# Designing a minibinder for a DP-EP family protein

How can a small helical protein cover exposed hydrophobic side chains while also satisfying the charges and backbone groups around them? That is the problem posed by this site on a DP-EP family protein from Luteibacter anthropi.

The target sequence, possibly one domain of the protein: MSHIEVTLTVVETGSVHATQGFRKTRDEKYHYKFDPEIVNVTECNTTVRYQLVKECSQKGYTVANLYATPNTQLSEPTVGECGSYIEVTHSNTHQCLLSVLVTVNDSEKGLAQCDPQMTNDPPPGGF

The starting 71-residue binder: ESEHKRVVRRLVNSYEKKGYSFMEVFRILFKRKSPNDNNIIVLYLDGRPYRMELRDFYRYMVEIQRELAAQ

Predicted starting complex, target first:
Amino acid sequence: MSHIEVTLTVVETGSVHATQGFRKTRDEKYHYKFDPEIVNVTECNTTVRYQLVKECSQKGYTVANLYATPNTQLSEPTVGECGSYIEVTHSNTHQCLLSVLVTVNDSEKGLAQCDPQMTNDPPPGGF
Amino acid sequence: ESEHKRVVRRLVNSYEKKGYSFMEVFRILFKRKSPNDNNIIVLYLDGRPYRMELRDFYRYMVEIQRELAAQ
């Protein structure tokens, strides 16, 4: 069973921690960074986990949802313990570019809408 | 359809005529992210720059993929 972990860092706009590689949410309230920036799934039935860095969990950030377009090769998302991560399983049966959105709660202060991207390339001849 | 989406479509068509797959085109175009702003991509068509939000570029690519697969 293949597994890909993507780390997610979310900071308030204006934080000294917002450095190179960060993108800004559309409402400009947060900066975020995924590492890796693009997920490329190459194995069938790959679990992709979007994991908040420990510092974010300690500040009370939690993952709310994952949305994808198209979503036909993805399982329903599963939110992890204490909202520290969200996972999907990617069947990877045909090549596809996906637009993914991960949403992160900042306690009651707001919602960070973070746009990661996913591609997938099954091997020739299939699995 | 927006001007920026038409630019992306023309670029996709141009590269595919040269024998690139859709995924290869995505990877080529994505390298055009602005070095000064991670939220922006600058694409060139006929020598002219088109500045667009990176999230919009991704949306256009997903839409074009769907449209190509439909017919």

Every structure and effect described here comes from a computer model's assessment of the interface, not from measurement.

The binder meets the target with helix 2, helix 3 and loop residues between them. Each variant is compared with the parent sequence, meaning the best design so far, and a change is carried forward only if it improves on that parent.

## Helix 2 and the following loop

What happens when F30K puts a lysine on binder helix 2? The variant is predicted to bind far more weakly. The parent's phenylalanine rests against target E37 and I38. Lysine could in principle pair with the glutamate, but no reliable complex emerges, so positive charge alone seems not to make up for the ring.

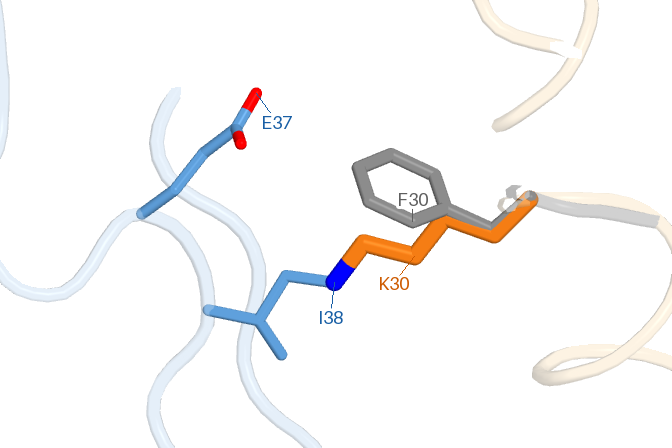
F30K is overlaid on the parent pose near target E37 and I38, with the old side chain gray, the new one orange and target residues blue. Dashes in these pictures mark polar contacts in a single prediction; a bond that most other predictions lack is treated as absent in the text.

What does R27H do, one turn earlier? It is predicted to be very damaging. Binder R27 forms a salt bridge with target D121. Histidine is shorter and mostly uncharged at neutral pH, so it probably cannot maintain that pairing.

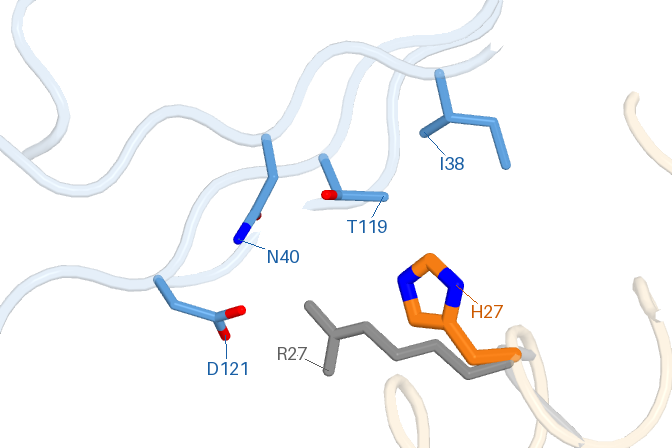
R27H is overlaid on the parent pose beside target I38, N40, T119 and D121.

How does the binder's loop respond to N39Q? Predicted binding is much weaker. Binder N39 hydrogen-bonds to the backbone of target K24. Glutamine offers the same amide one carbon farther out, which suggests that this bond depends on exact reach.

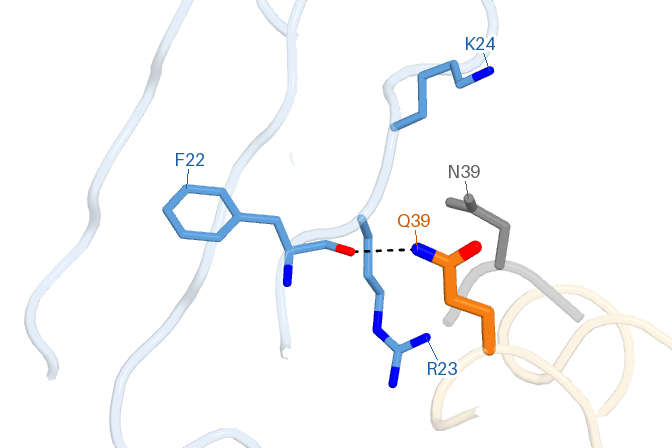
N39Q is shown with target F22, R23 and K24.

## Helix 3

What follows from R55Y on helix 3? The change is predicted to be strongly deleterious. Binder R55 forms a salt bridge with target D115, hydrogen-bonds to the K24 backbone and lies against R26. Tyrosine would ease the repulsion from target R23 and R26, but the lost charge pairing apparently matters more.

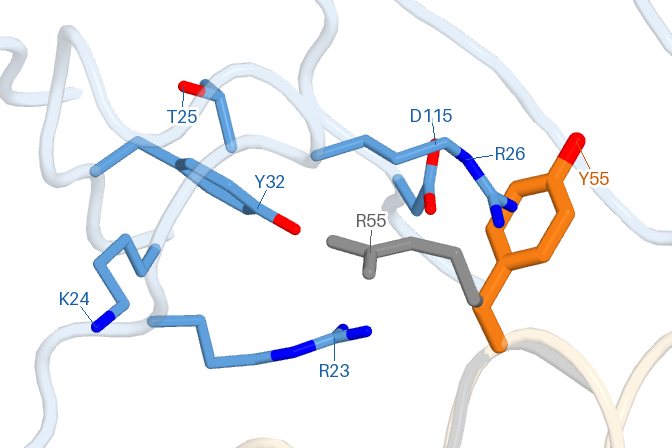
R55Y is overlaid on the parent pose among target R23, K24, R26 and D115.

How does Q65L fare farther along the helix? It is predicted to bind far more weakly. Binder Q65 touches target C96 and L97 and hydrogen-bonds to the L97 backbone. A leucine side chain cannot make that bond and may leave a backbone group covered without a partner.

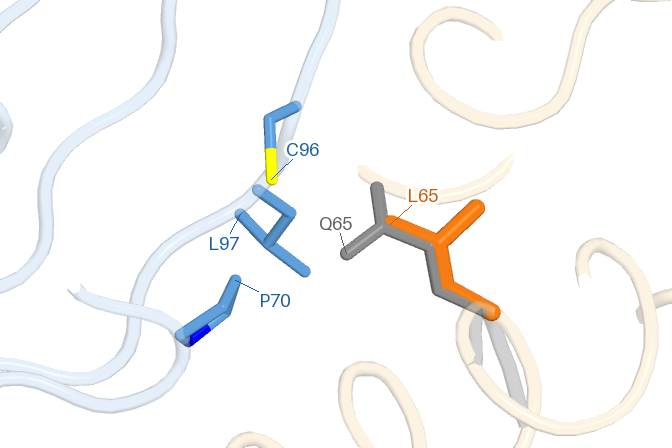
Q65L is overlaid on the parent pose near target P70, C96 and L97.

What does one extra carbon do in V62I? It is predicted to be highly damaging. Binder V62 fits against target L97 and S99, and the variant finds no convincing placement. Both side chains are hydrophobic and branched, so limited room is a plausible explanation.

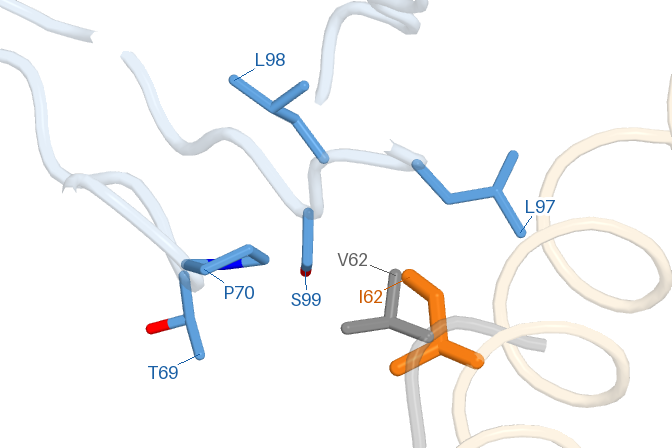
V62I is shown with target T69, L97 and S99.

And next door, with M61W? Modelled binding falls sharply. Binder M61 only grazes target L97, so lost contact explains little. The bulky indole might crowd the interface or disturb the binder itself.

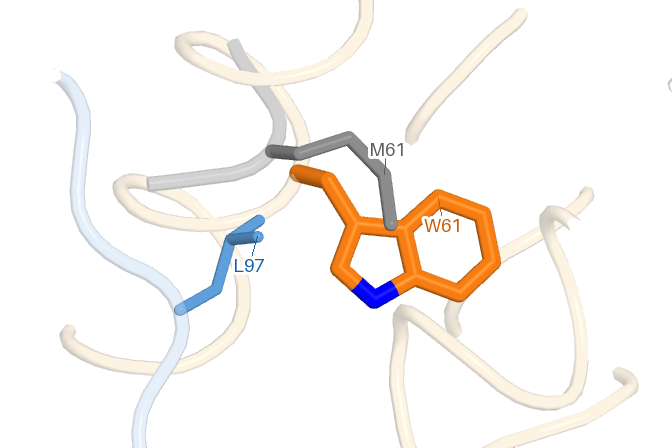
M61W is overlaid on the parent pose beside target L97.

## Around target L97

What comes of adding a hydroxyl through F26Y? The variant is predicted to bind much more weakly. Binder F26 sits on a largely nonpolar strand surface formed by target I38, L97 and T119. A hydroxyl there may lose its water without finding a hydrogen-bond partner.

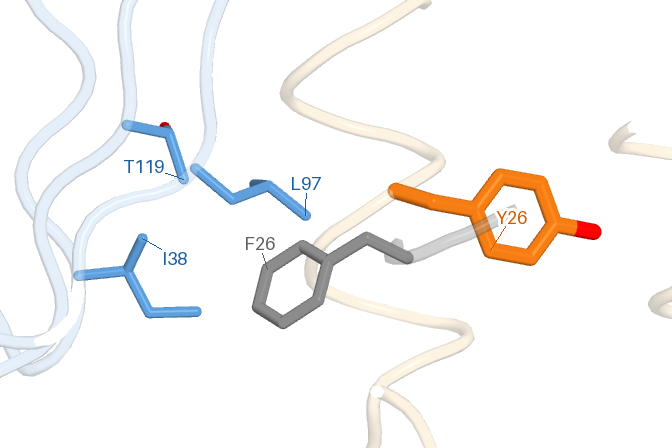
F26Y is shown with target I38, L97 and T119.

What about M23L, on the same face of helix 2? It is predicted to bind more tightly and becomes the parent sequence. Leucine touches target Q95, C96, L97 and T119, just as methionine does, while binder R27 gains a hydrogen bond to target N40. The less flexible side chain may seat the helix better on the same surface.

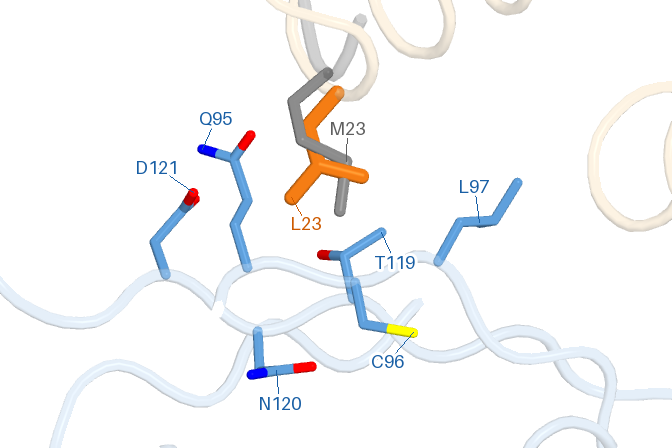
M23L is shown with target Q95, C96, L97 and T119.

With binder L23 in place, how does F26Y behave? It is again predicted to be strongly deleterious. The parent's phenylalanine still covers target I38, L97 and T119, and the repeated result suggests that this patch is poorly suited to a hydroxyl.

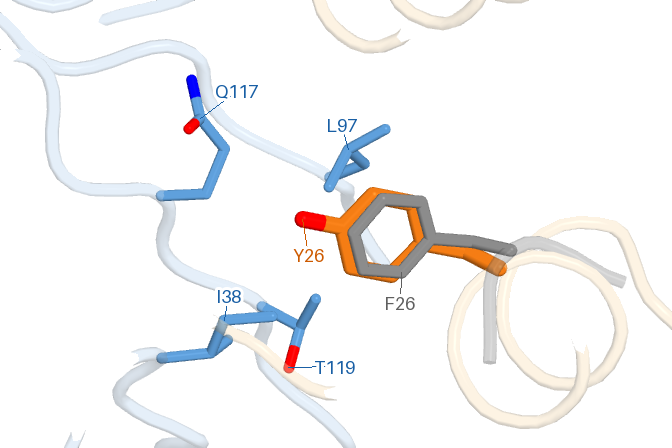
F26Y is overlaid on the parent pose near target I38, L97, Q117 and T119.

What if M61Q introduces a polar side chain of similar length? Predicted binding is far weaker. The faint contact between binder M61 and target L97 does not account for this. Since tryptophan also fares badly, methionine's size and hydrophobicity may both help to organize the binder.

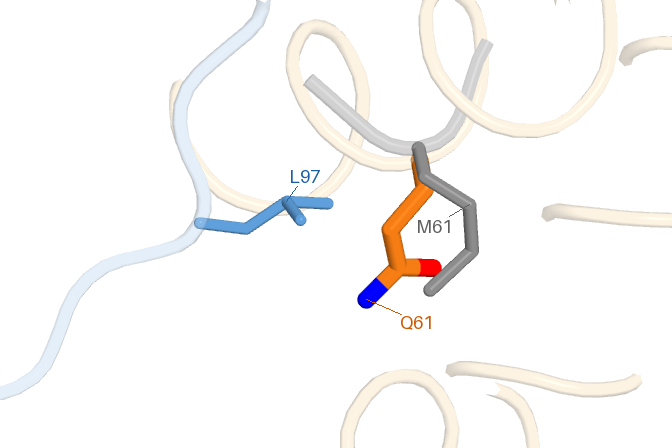
M61Q is overlaid on the parent pose beside target L97.

## The charged and polar contacts

What does reversing a loop charge with K33E do? The variant is predicted to bind more weakly, though it still docks. The salt bridge from binder K33 to target E37 disappears, and the glutamate, probably repelled, makes no lasting contact. Binder N38 also loses its hydrogen bond to the target F22 backbone, and binder R55 no longer lies close to target R23, suggesting a wider shift.

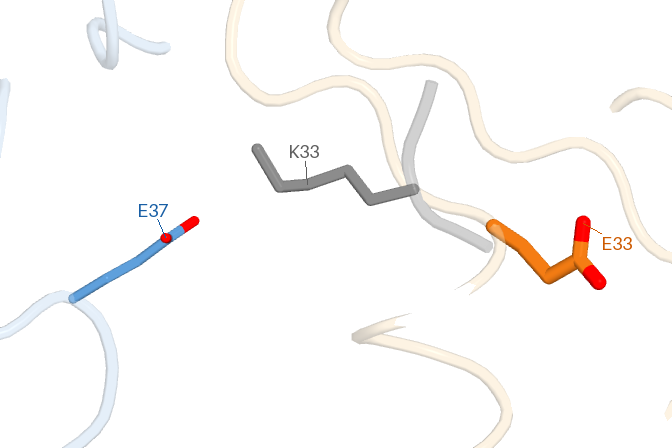
K33E is shown with target E37.

How does R55K, which keeps the charge, compare? It is predicted to be very damaging. Arginine's broad guanidinium group can donate hydrogen bonds in several directions, and lysine may be unable to engage target D115 and the K24 backbone together.

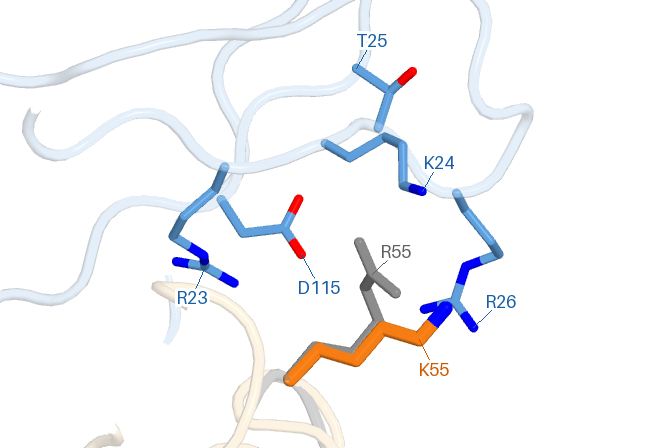
R55K is overlaid on the parent pose among target R23, K24, R26 and D115.

What does Q65L do in the present parent sequence? Once more, predicted binding is much weaker. Binder Q65 still lies against target L97 and bonds to its backbone, reinforcing the inference that hydrophobic contact cannot replace the amide.

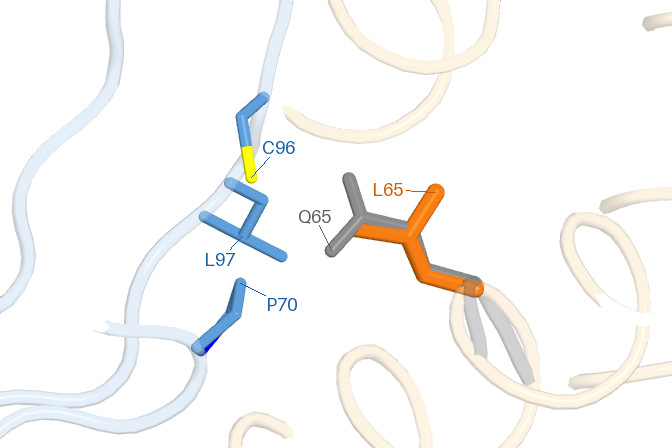
Q65L is overlaid on the parent pose near target P70, C96 and L97.

What happens with R27L? The change is predicted to be severely deleterious. Binder R27 now reaches both target N40 and D121, and leucine can supply neither the hydrogen bond nor the salt bridge. As with histidine, the missing length and charge are likely causes.

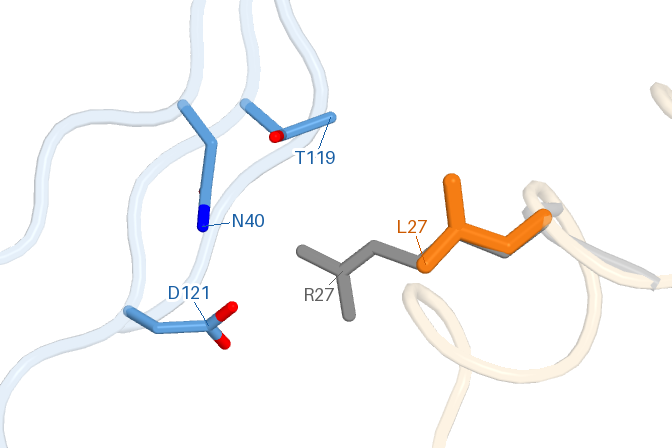
R27L is overlaid on the parent pose beside target N40, T119 and D121.

And F30R? This variant is predicted to bind far more tightly, and the change joins M23L in the parent sequence. Arginine keeps the ring's contact with target I38 and turns the contact with E37 into a salt bridge. Elsewhere, binder R27 gains a hydrogen bond to target T119, and binder Y58 meets target R23. Arginine's longer reach and flat end may combine packing and pairing in a way lysine cannot, although the lysine variant also lacks M23L.

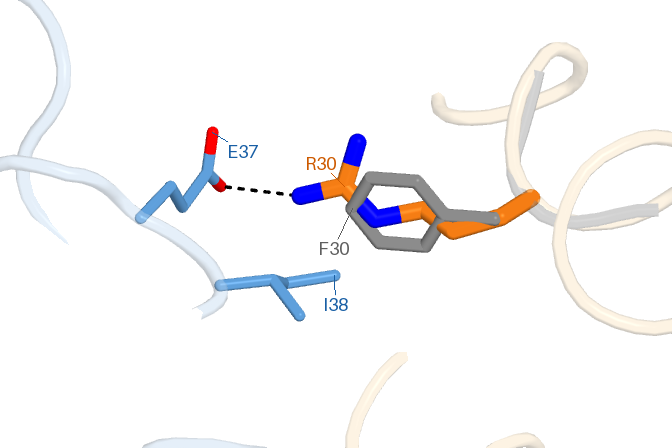
F30R is shown with target E37 and I38.

## The target's basic loop and neighbouring strands

How does an acidic residue fare beside the target's arginines, as in R55D? It is predicted to bind far more weakly. Aspartate is probably too short to reach the target K24 backbone, and it would face a like charge in D115. All the replacements tried here suggest that arginine's specific partners outweigh the positive charge nearby.

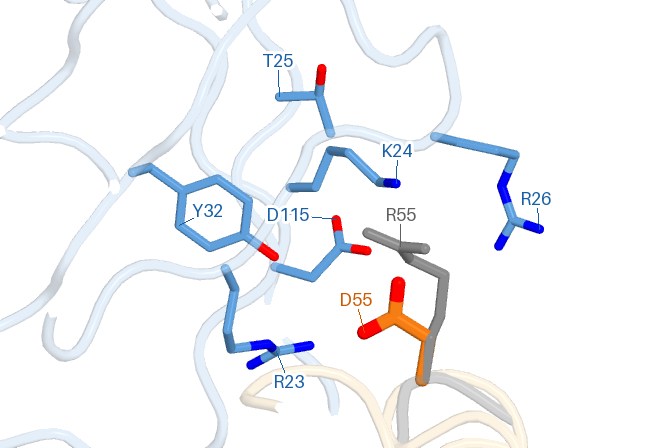
R55D is overlaid on the parent pose among target R23, K24, R26 and D115.

What does Y58I do, one turn along helix 3? It is predicted to be beneficial and is carried forward. Tyrosine touches target R23 and Q117, whereas isoleucine touches S99 and Q117. Binder R30 gains a hydrogen bond to target Q117, while binder R27 loses its bond to T119. The smaller side chain may let the binder settle more snugly on the strands.

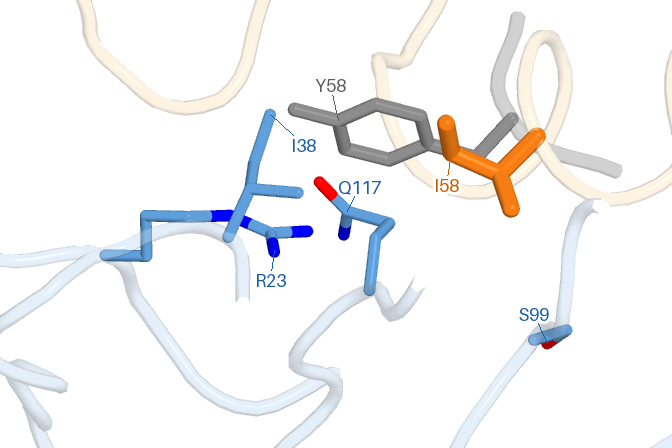
Y58I is shown with target R23, I38, S99 and Q117.

What is the effect of N38P in the binder's loop? It is predicted to be highly damaging. Binder N38 rests on target G21 and hydrogen-bonds to the target F22 backbone. Proline lacks the side-chain amide and restricts backbone shape, and either feature could disrupt this meeting of loops.

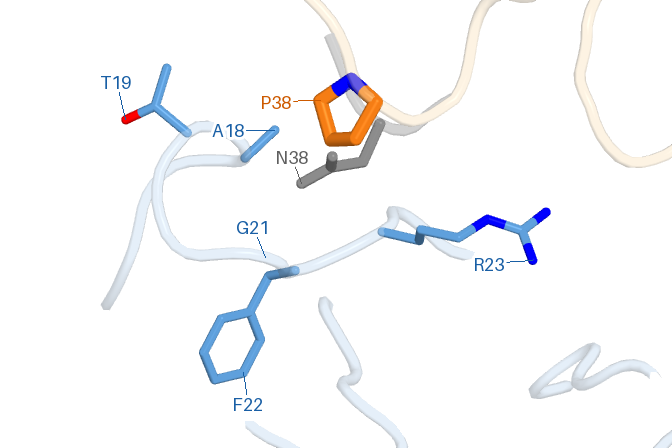
N38P is shown with target T19, G21, F22 and R23.

## The whole interface

The best design combines M23L/F30R/Y58I. Its interface is modelled with confidence, and it is predicted to bind far more tightly than the starting binder.

Its sequence: ESEHKRVVRRLVNSYEKKGYSFLEVFRILRKRKSPNDNNIIVLYLDGRPYRMELRDFIRYMVEIQRELAAQ

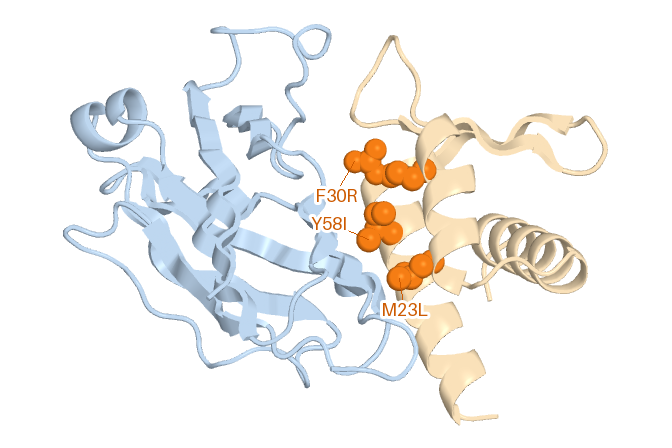
The final complex shows the target in pale blue and the binder in pale orange, with the M23L/F30R/Y58I side chains as orange spheres.

The predictions favor closely fitted nonpolar side chains over the target's strands. Binder F22, L23, F26 and V62 gather around target L97, while binder I58 covers target S99 and Q117. Around them, the favored charges are binder R27 facing target D121, R30 and K33 facing target E37, and R55 facing target D115, with arginine preferred over every alternative tried at 27, 30 and 55. Binder N38, N39 and Q65 complete the interface by hydrogen-bonding to the target's backbone.

The predictions argue against a hydroxyl at binder position 26, extra bulk at 62, tryptophan or glutamine in place of M61, and acids at 33 or 55. They also disfavor removing the amides at 38 and 65 or lengthening the one at 39. On this target, reach and shape appear to matter as much as chemical class.